The target is an archaeal PRC-barrel domain-containing protein: MTDMRSDELRSRPVILPDGRVLGMVHDAIVDVESTSITHLFVTSPPPQIVEDSIHIAIPWRWVRSIGDVVVLRWFPQTPIPKSR

The starting binder is an antibody Fv: VH: QVQLQQSGPELVRPGVSVKISCKGSGHTFTDYTMHWVRQSHVKSLEWIGVIYPFDGVANYNQRFKGKATMTVDKSSSTAYLELARLTSEDSAIYYCSRSRFLAIGSLDYWGQGTTLTVSS VL: DIMLTQSPLSLPVSLGDQASISCRSSQGYSAELSSLLSEWYLQKPGQSPKLLIYKASSRASGVPDRFSGSGSGTDFILKISRVEAEDLGVYYCFQASPTSSTFGGGTKLEIK

The site spans target strands bearing H39, F41 and I56 through P59, a helix with R61 and W62, and the loop from W74 onward. Heavy CDR2 and CDR3 gather around W62, while the light chain covers the side toward H26 and D27.

Binder residues are labelled heavy or light, and unlabelled residues are the target's. Numbering is sequential along each chain. All structures and binding changes here come from computation, with nothing measured at the bench.

## Trial 1: heavy V57F

Heavy V57 rests against R61. With phenylalanine there, computed binding is essentially unchanged, and the starting Fv remains the working design. The ring meets the same arginine, so its extra bulk seems to add nothing useful.

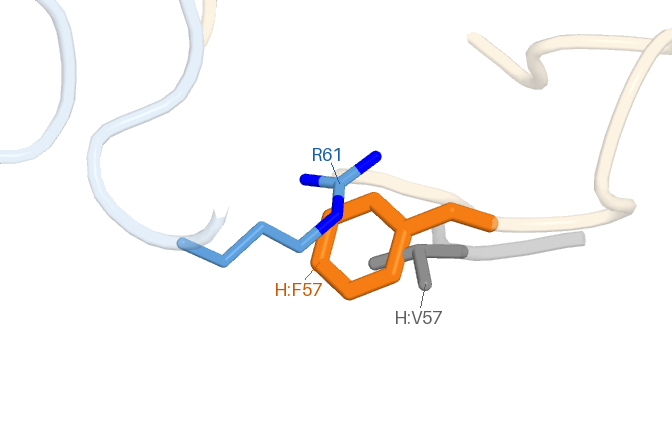
Heavy V57F beside R61, with the old side chain gray, the new one orange and target residues blue. These views use one predicted model apiece and draw its polar contacts as dashes; the discussion ignores those that don't recur across predictions.

## Trial 2: heavy Y32F + heavy L102R + light L33A

Heavy L102 sits among I56, P59, W62 and F75, its backbone hydrogen-bonded to that of A57. Light L33 touches D27 and F41, while heavy Y32 has no regular partner. The predicted effect is strongly negative, and the Fv cannot be placed reliably. A charge in that hydrophobic pocket is a plausible cause, though trimming light L33 could also matter.

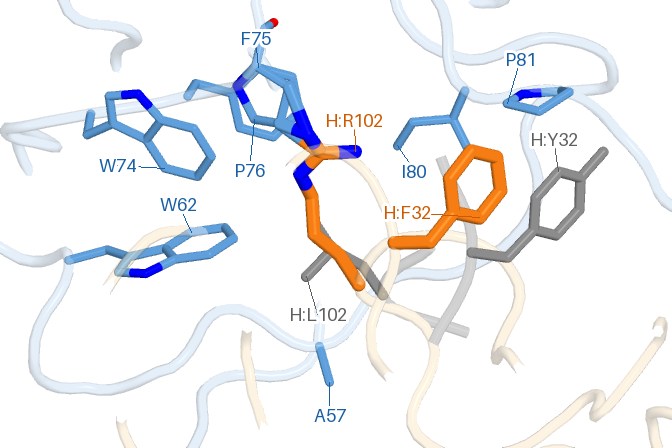
Heavy L102R + heavy Y32F with A57, W62, F75 and P81.

## Trial 3: heavy Y32P + heavy D55N + light Y29F

Heavy D55 forms a salt bridge with R61 and a hydrogen bond to W62. Light Y29 grazes I29, and heavy Y32 makes no consistent contact. Computed binding goes down sharply, leaving the arrangement of the complex uncertain. Asparagine cannot keep the salt bridge and proline may distort heavy CDR1, but their effects cannot be separated.

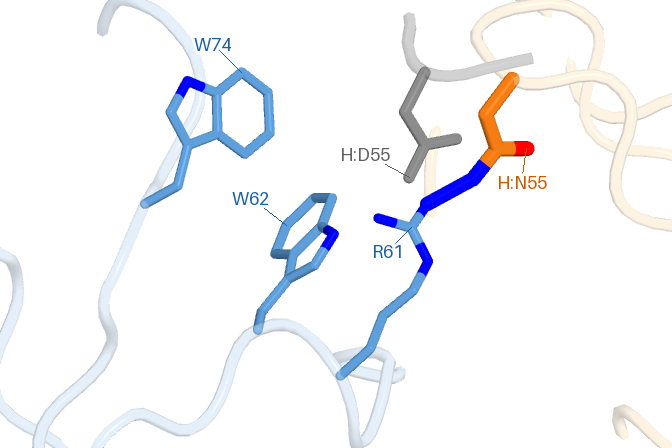
Heavy D55N near R61, W62 and W74.

## Trial 4: heavy V57G + light T99G

These substitutions remove side chains that touch R61 and T38, respectively. The predicted effect is about neutral, and neither is kept. Contact with R61 becomes marginal, that with T38 disappears, and light E32 loses its hydrogen bond to H26. Both side chains look dispensable, although new packing between heavy D55 and W62 may compensate.

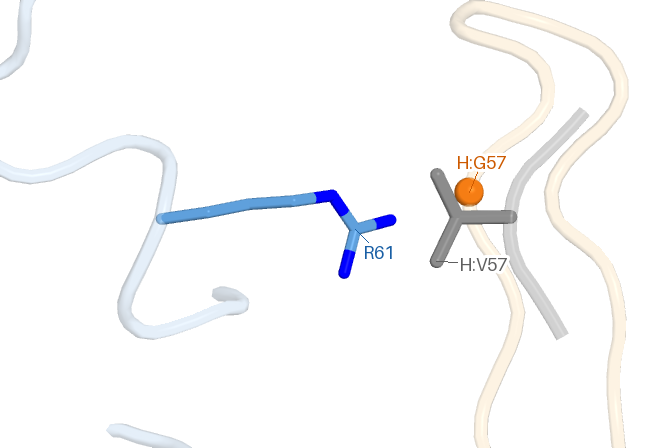
Heavy V57G next to R61.

## Trial 5: heavy F54M + heavy L102R + light Y29K

Heavy F54 lies against W62, W74 and P76, heavy L102 fills its pocket, and light Y29 brushes I29. Computed binding goes down. The Fv shifts, with the arginine lying along W62, W74 and P76 and no longer bonded to A57. The methionine keeps only W74, and the lysine finds no lasting partner. The shift probably reflects the cost of burying a charge.

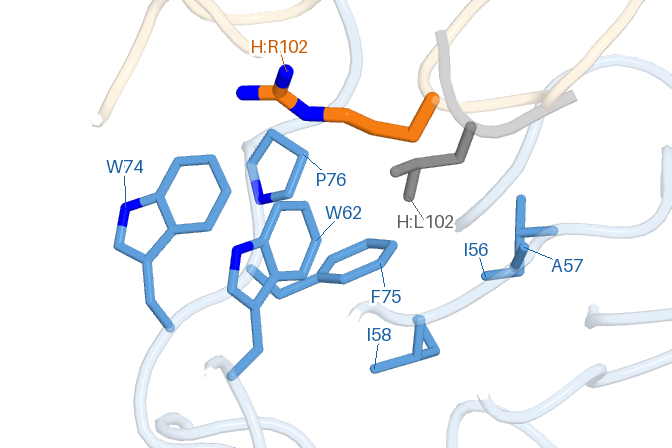
Heavy L102R with I56, A57, W62, W74 and P76.

## Trial 6: heavy Y32E + heavy D55M + heavy L102I

Heavy D55 pairs with R61 and W62, heavy L102 occupies the pocket, and heavy Y32 has no firm contact. The result is a large negative predicted effect, with no trustworthy geometry to inspect. Losing the salt bridge may be responsible, as may the branched shape of isoleucine or the added glutamate.

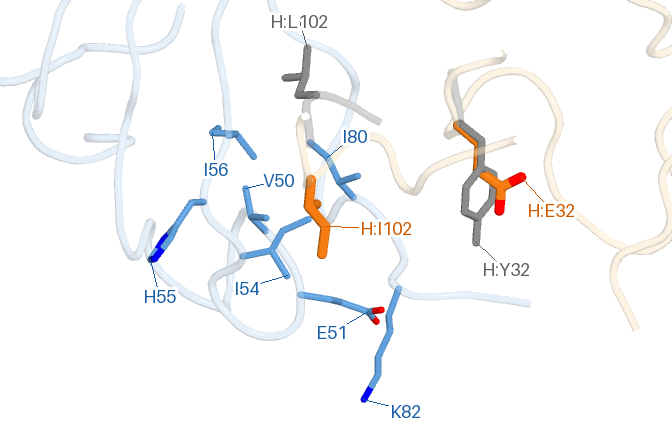
Heavy L102I + heavy Y32E, overlaid on the working design's pose, with E51, I54, I56, I80 and K82.

## Trial 7: heavy D31G + light S38L

Heavy D31 leans on P81, whereas light S38 has no stable contact with the target. Computed binding goes up, and this becomes the working design. The glycine only skims P81, and the leucine also stays off the target. Elsewhere, heavy F101 gains W74 and light T99 releases T38. These contacts do not readily explain the gain, which may come from loop shape.

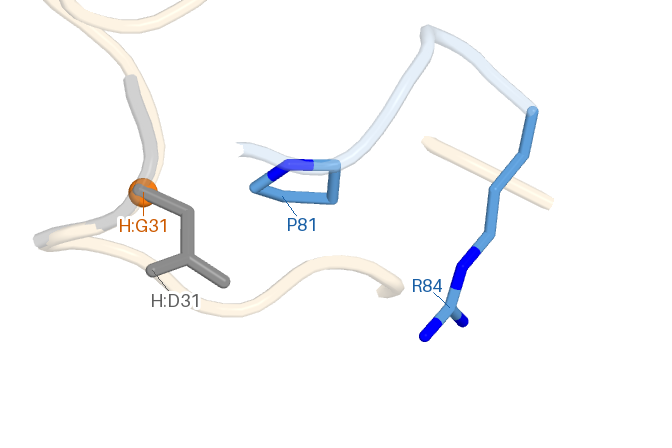
Heavy D31G with P81 and R84.

## Trial 8: heavy F101L + light L33F

Heavy F101 contacts W62, W74, P76 and I80, and light L33 meets D27 and F41. Computed binding holds roughly level, so the working design stands. The leucine retains only P76, the new ring touches I29 and F41, and heavy R100 loses its links to D52 and I80. An aromatic at heavy 101 appears optional, unless the light substitution offsets its loss.

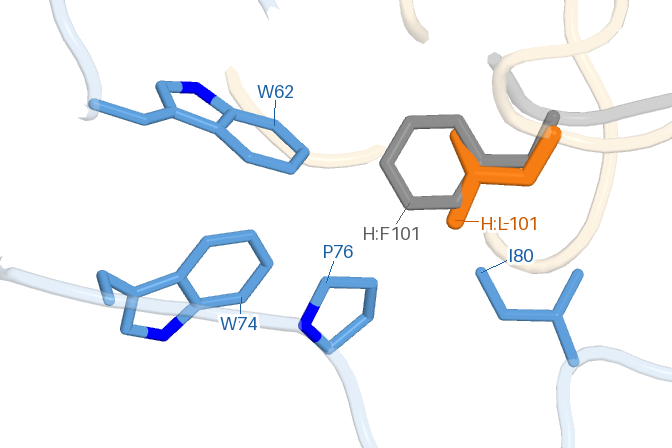
Heavy F101L among W62, W74, P76 and I80.

## Trial 9: heavy F54V

In the working design, heavy F54 touches only W74. The predicted effect of valine is positive, and it is carried forward. It reaches both W62 and W74, and neighbouring heavy D55 regains its hydrogen bond to W62, although heavy F101 lets go of W74. The compact side chain probably lets heavy CDR2 settle better against the tryptophans.

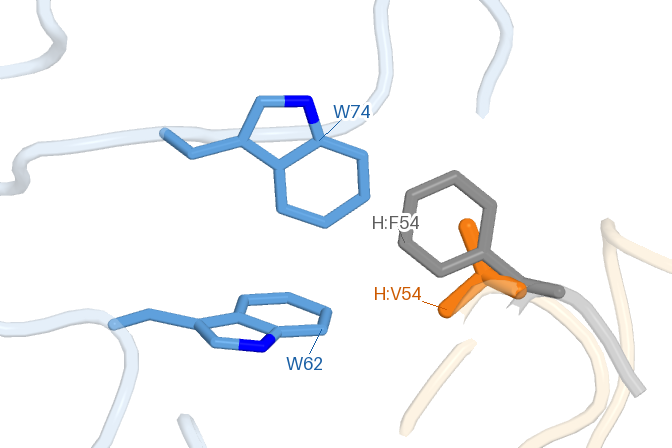
Heavy F54V beside W62 and W74.

## Trial 10: heavy G31S + heavy Y32R + light K55F

Neither heavy residue engages the target consistently, and light K55 just reaches H55. Together the substitutions send computed binding down. Serine and arginine form hydrogen bonds to the backbone at the target's C-terminus, and phenylalanine lies against H55, while light L37 loses F41. Pinning an exposed, possibly mobile tail may cost more than the new bonds return.

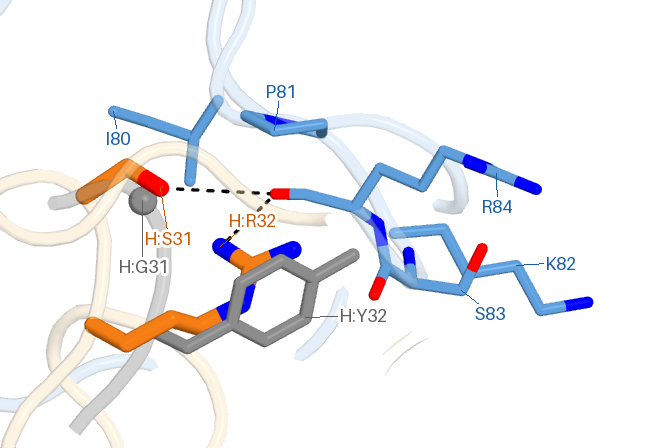
Heavy Y32R + heavy G31S alongside I80 through R84.

## Trial 11: heavy L102W

Here heavy L102 touches I56, W62 and F75 and pairs with the A57 backbone. Computed binding goes down steeply. Tryptophan keeps the backbone bond and I56 but trades W62 and F75 for I54 and I80, and light E32 parts from H26. The indole is presumably too large for the pocket, so hydrophobicity alone is not enough.

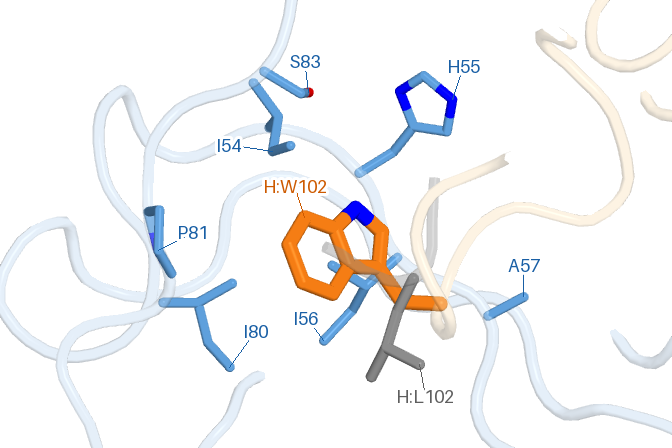
Heavy L102W with I54, I56, A57 and I80.

## Trial 12: heavy Y52F + heavy V54F

Heavy Y52 hydrogen-bonds to H39 and rests on P59, while heavy V54 meets W62 and W74. The predicted effect is large and negative. Lacking the hydroxyl, heavy F52 loses its former partners and merely brushes R61. Heavy F54 keeps only W74, and the bonds from heavy D55 to W62 and heavy R100 to D52 break. Reversing trial 9 likely explains part of the drop, but its size suggests the hydroxyl matters too.

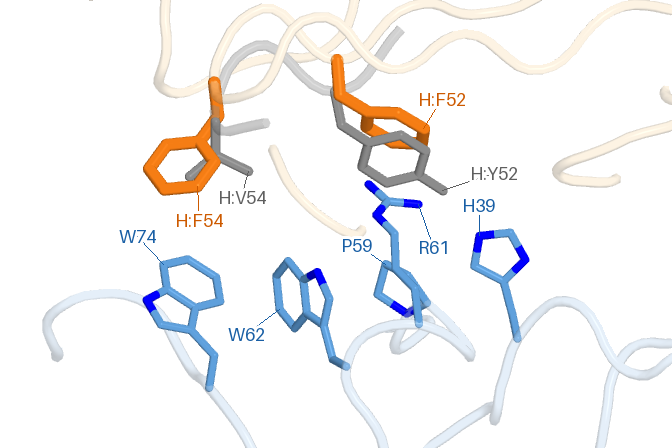
Heavy Y52F + heavy V54F with H39, P59, R61, W62 and W74.

## Trial 13: heavy Y52F + heavy D55N + light Y29N

Heavy Y52 engages H39 and P59, heavy D55 holds R61 and W62, and light Y29 now lies against I29. Computed binding goes far down, and no dependable placement emerges. Removing both the hydroxyl and the charge probably undermines heavy CDR2's hold, though the light substitution may contribute.

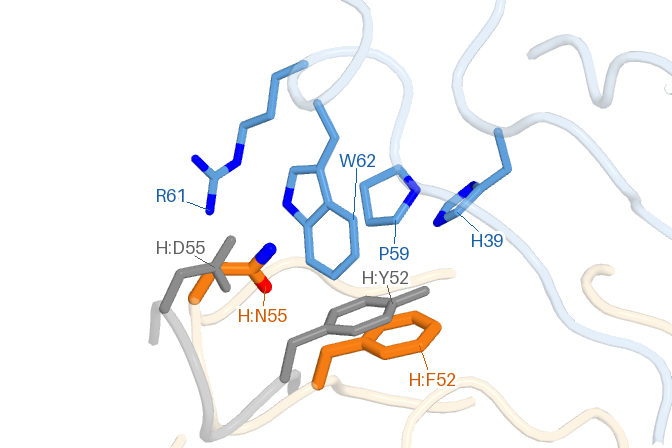
Heavy Y52F + heavy D55N with H39, P59, R61 and W62.

## Trial 14: heavy R100T + heavy F101L + light S30R

Heavy R100 forms a salt bridge with D52 and touches I54. Heavy F101 contacts V50, F75, P76, P79 and I80, and light S30 is just within reach of D27. The predicted effect is positive, and all three enter the working design.

The threonine hydrogen-bonds to the P81 backbone and touches K82, while the leucine keeps P76 and I80. Light R30 forms a salt bridge with D27, despite the like charge of R10 nearby. Heavy L102 also regains P59, and heavy D108 bonds to the R84 backbone. The gain could come from the new charge pair, a better seated heavy CDR3, or both.

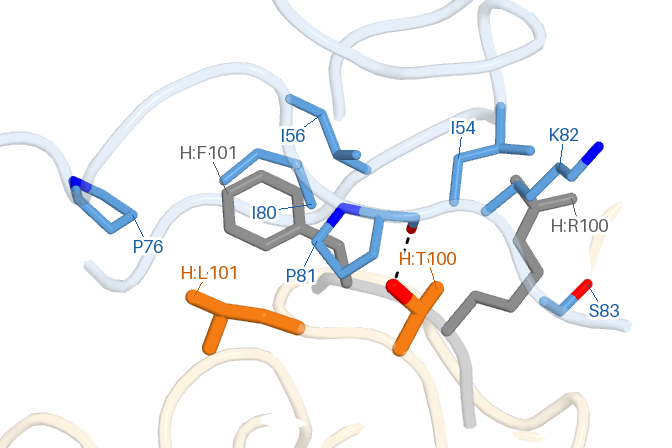
Heavy R100T + heavy F101L with I54, P76, I80, P81 and K82.

## Trial 15: heavy N59R + heavy L102M + light P98L

Heavy N59 grazes H39, heavy L102 sits in its pocket, and light P98 touches I29 and H39. Computed binding goes down by a wide margin, and the substitutions are dropped. The arginine reaches T38 and H39, the methionine extends to I58, P76 and I80, and light L98 keeps the proline's partners, while heavy V54 loses W62. The contacts hardly explain so large a fall. Greater flexibility, from the methionine or the lost proline, is one possibility.

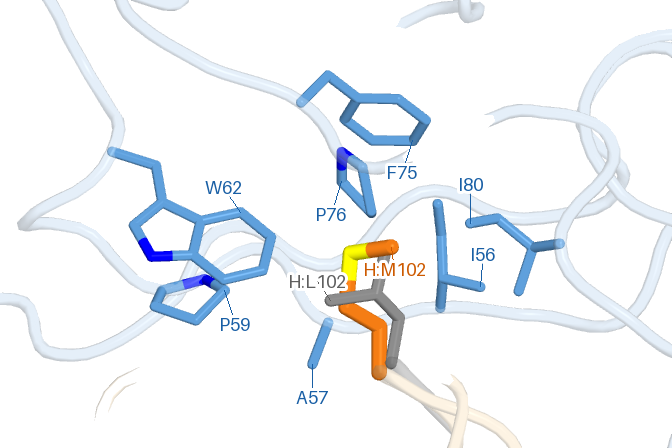
Heavy L102M among I56, P59, W62, F75, P76 and I80.

## The final design and what the target favors

The best design comes from trial 14, with predicted binding far above the start. It carries heavy D31G + heavy F54V + heavy R100T + heavy F101L + light S30R + light S38L.

Its sequence is: VH: QVQLQQSGPELVRPGVSVKISCKGSGHTFTGYTMHWVRQSHVKSLEWIGVIYPVDGVANYNQRFKGKATMTVDKSSSTAYLELARLTSEDSAIYYCSRSTLLAIGSLDYWGQGTTLTVSS VL: DIMLTQSPLSLPVSLGDQASISCRSSQGYRAELSSLLLEWYLQKPGQSPKLLIYKASSRASGVPDRFSGSGSGTDFILKISRVEAEDLGVYYCFQASPTSSTFGGGTKLEIK

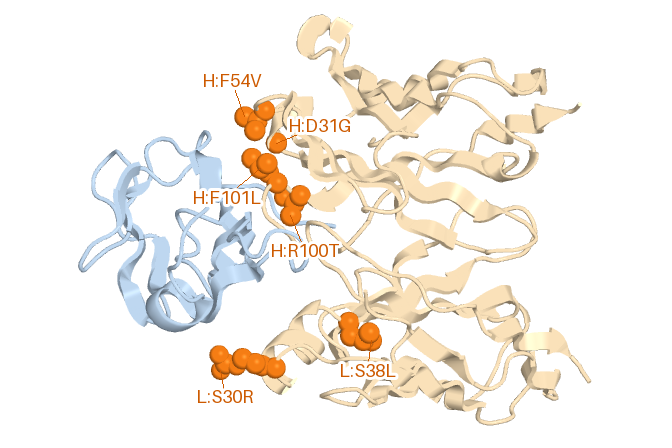
The final complex, with the target pale blue, the binder pale orange and side chains that differ from the start as orange spheres.

At the centre, the predictions favor leucine at heavy 102, fitted among I56, P59, W62 and F75 with its backbone paired to A57. Every variant replacing it fares worse, although only tryptophan is tested alone. In heavy CDR2, they favor a compact valine at heavy 54 against W62 and W74. Combined substitutions also point to keeping tyrosine at heavy 52 for H39 and aspartate at heavy 55 for R61 and W62.

Around this core, heavy I104, light L33 and light L36 give F41 a hydrophobic cover, and light P98 meets I29 and H39. A small polar residue at heavy 100, leucine at heavy 101 and a positive charge at light 30 facing D27 are favored as a set. Heavy 57 tolerates both large and minimal residues.

The predictions argue against charge or great bulk in the central pocket, against stripping the polar groups from heavy 52 and 55, and against assuming that extra contacts mean a better fit.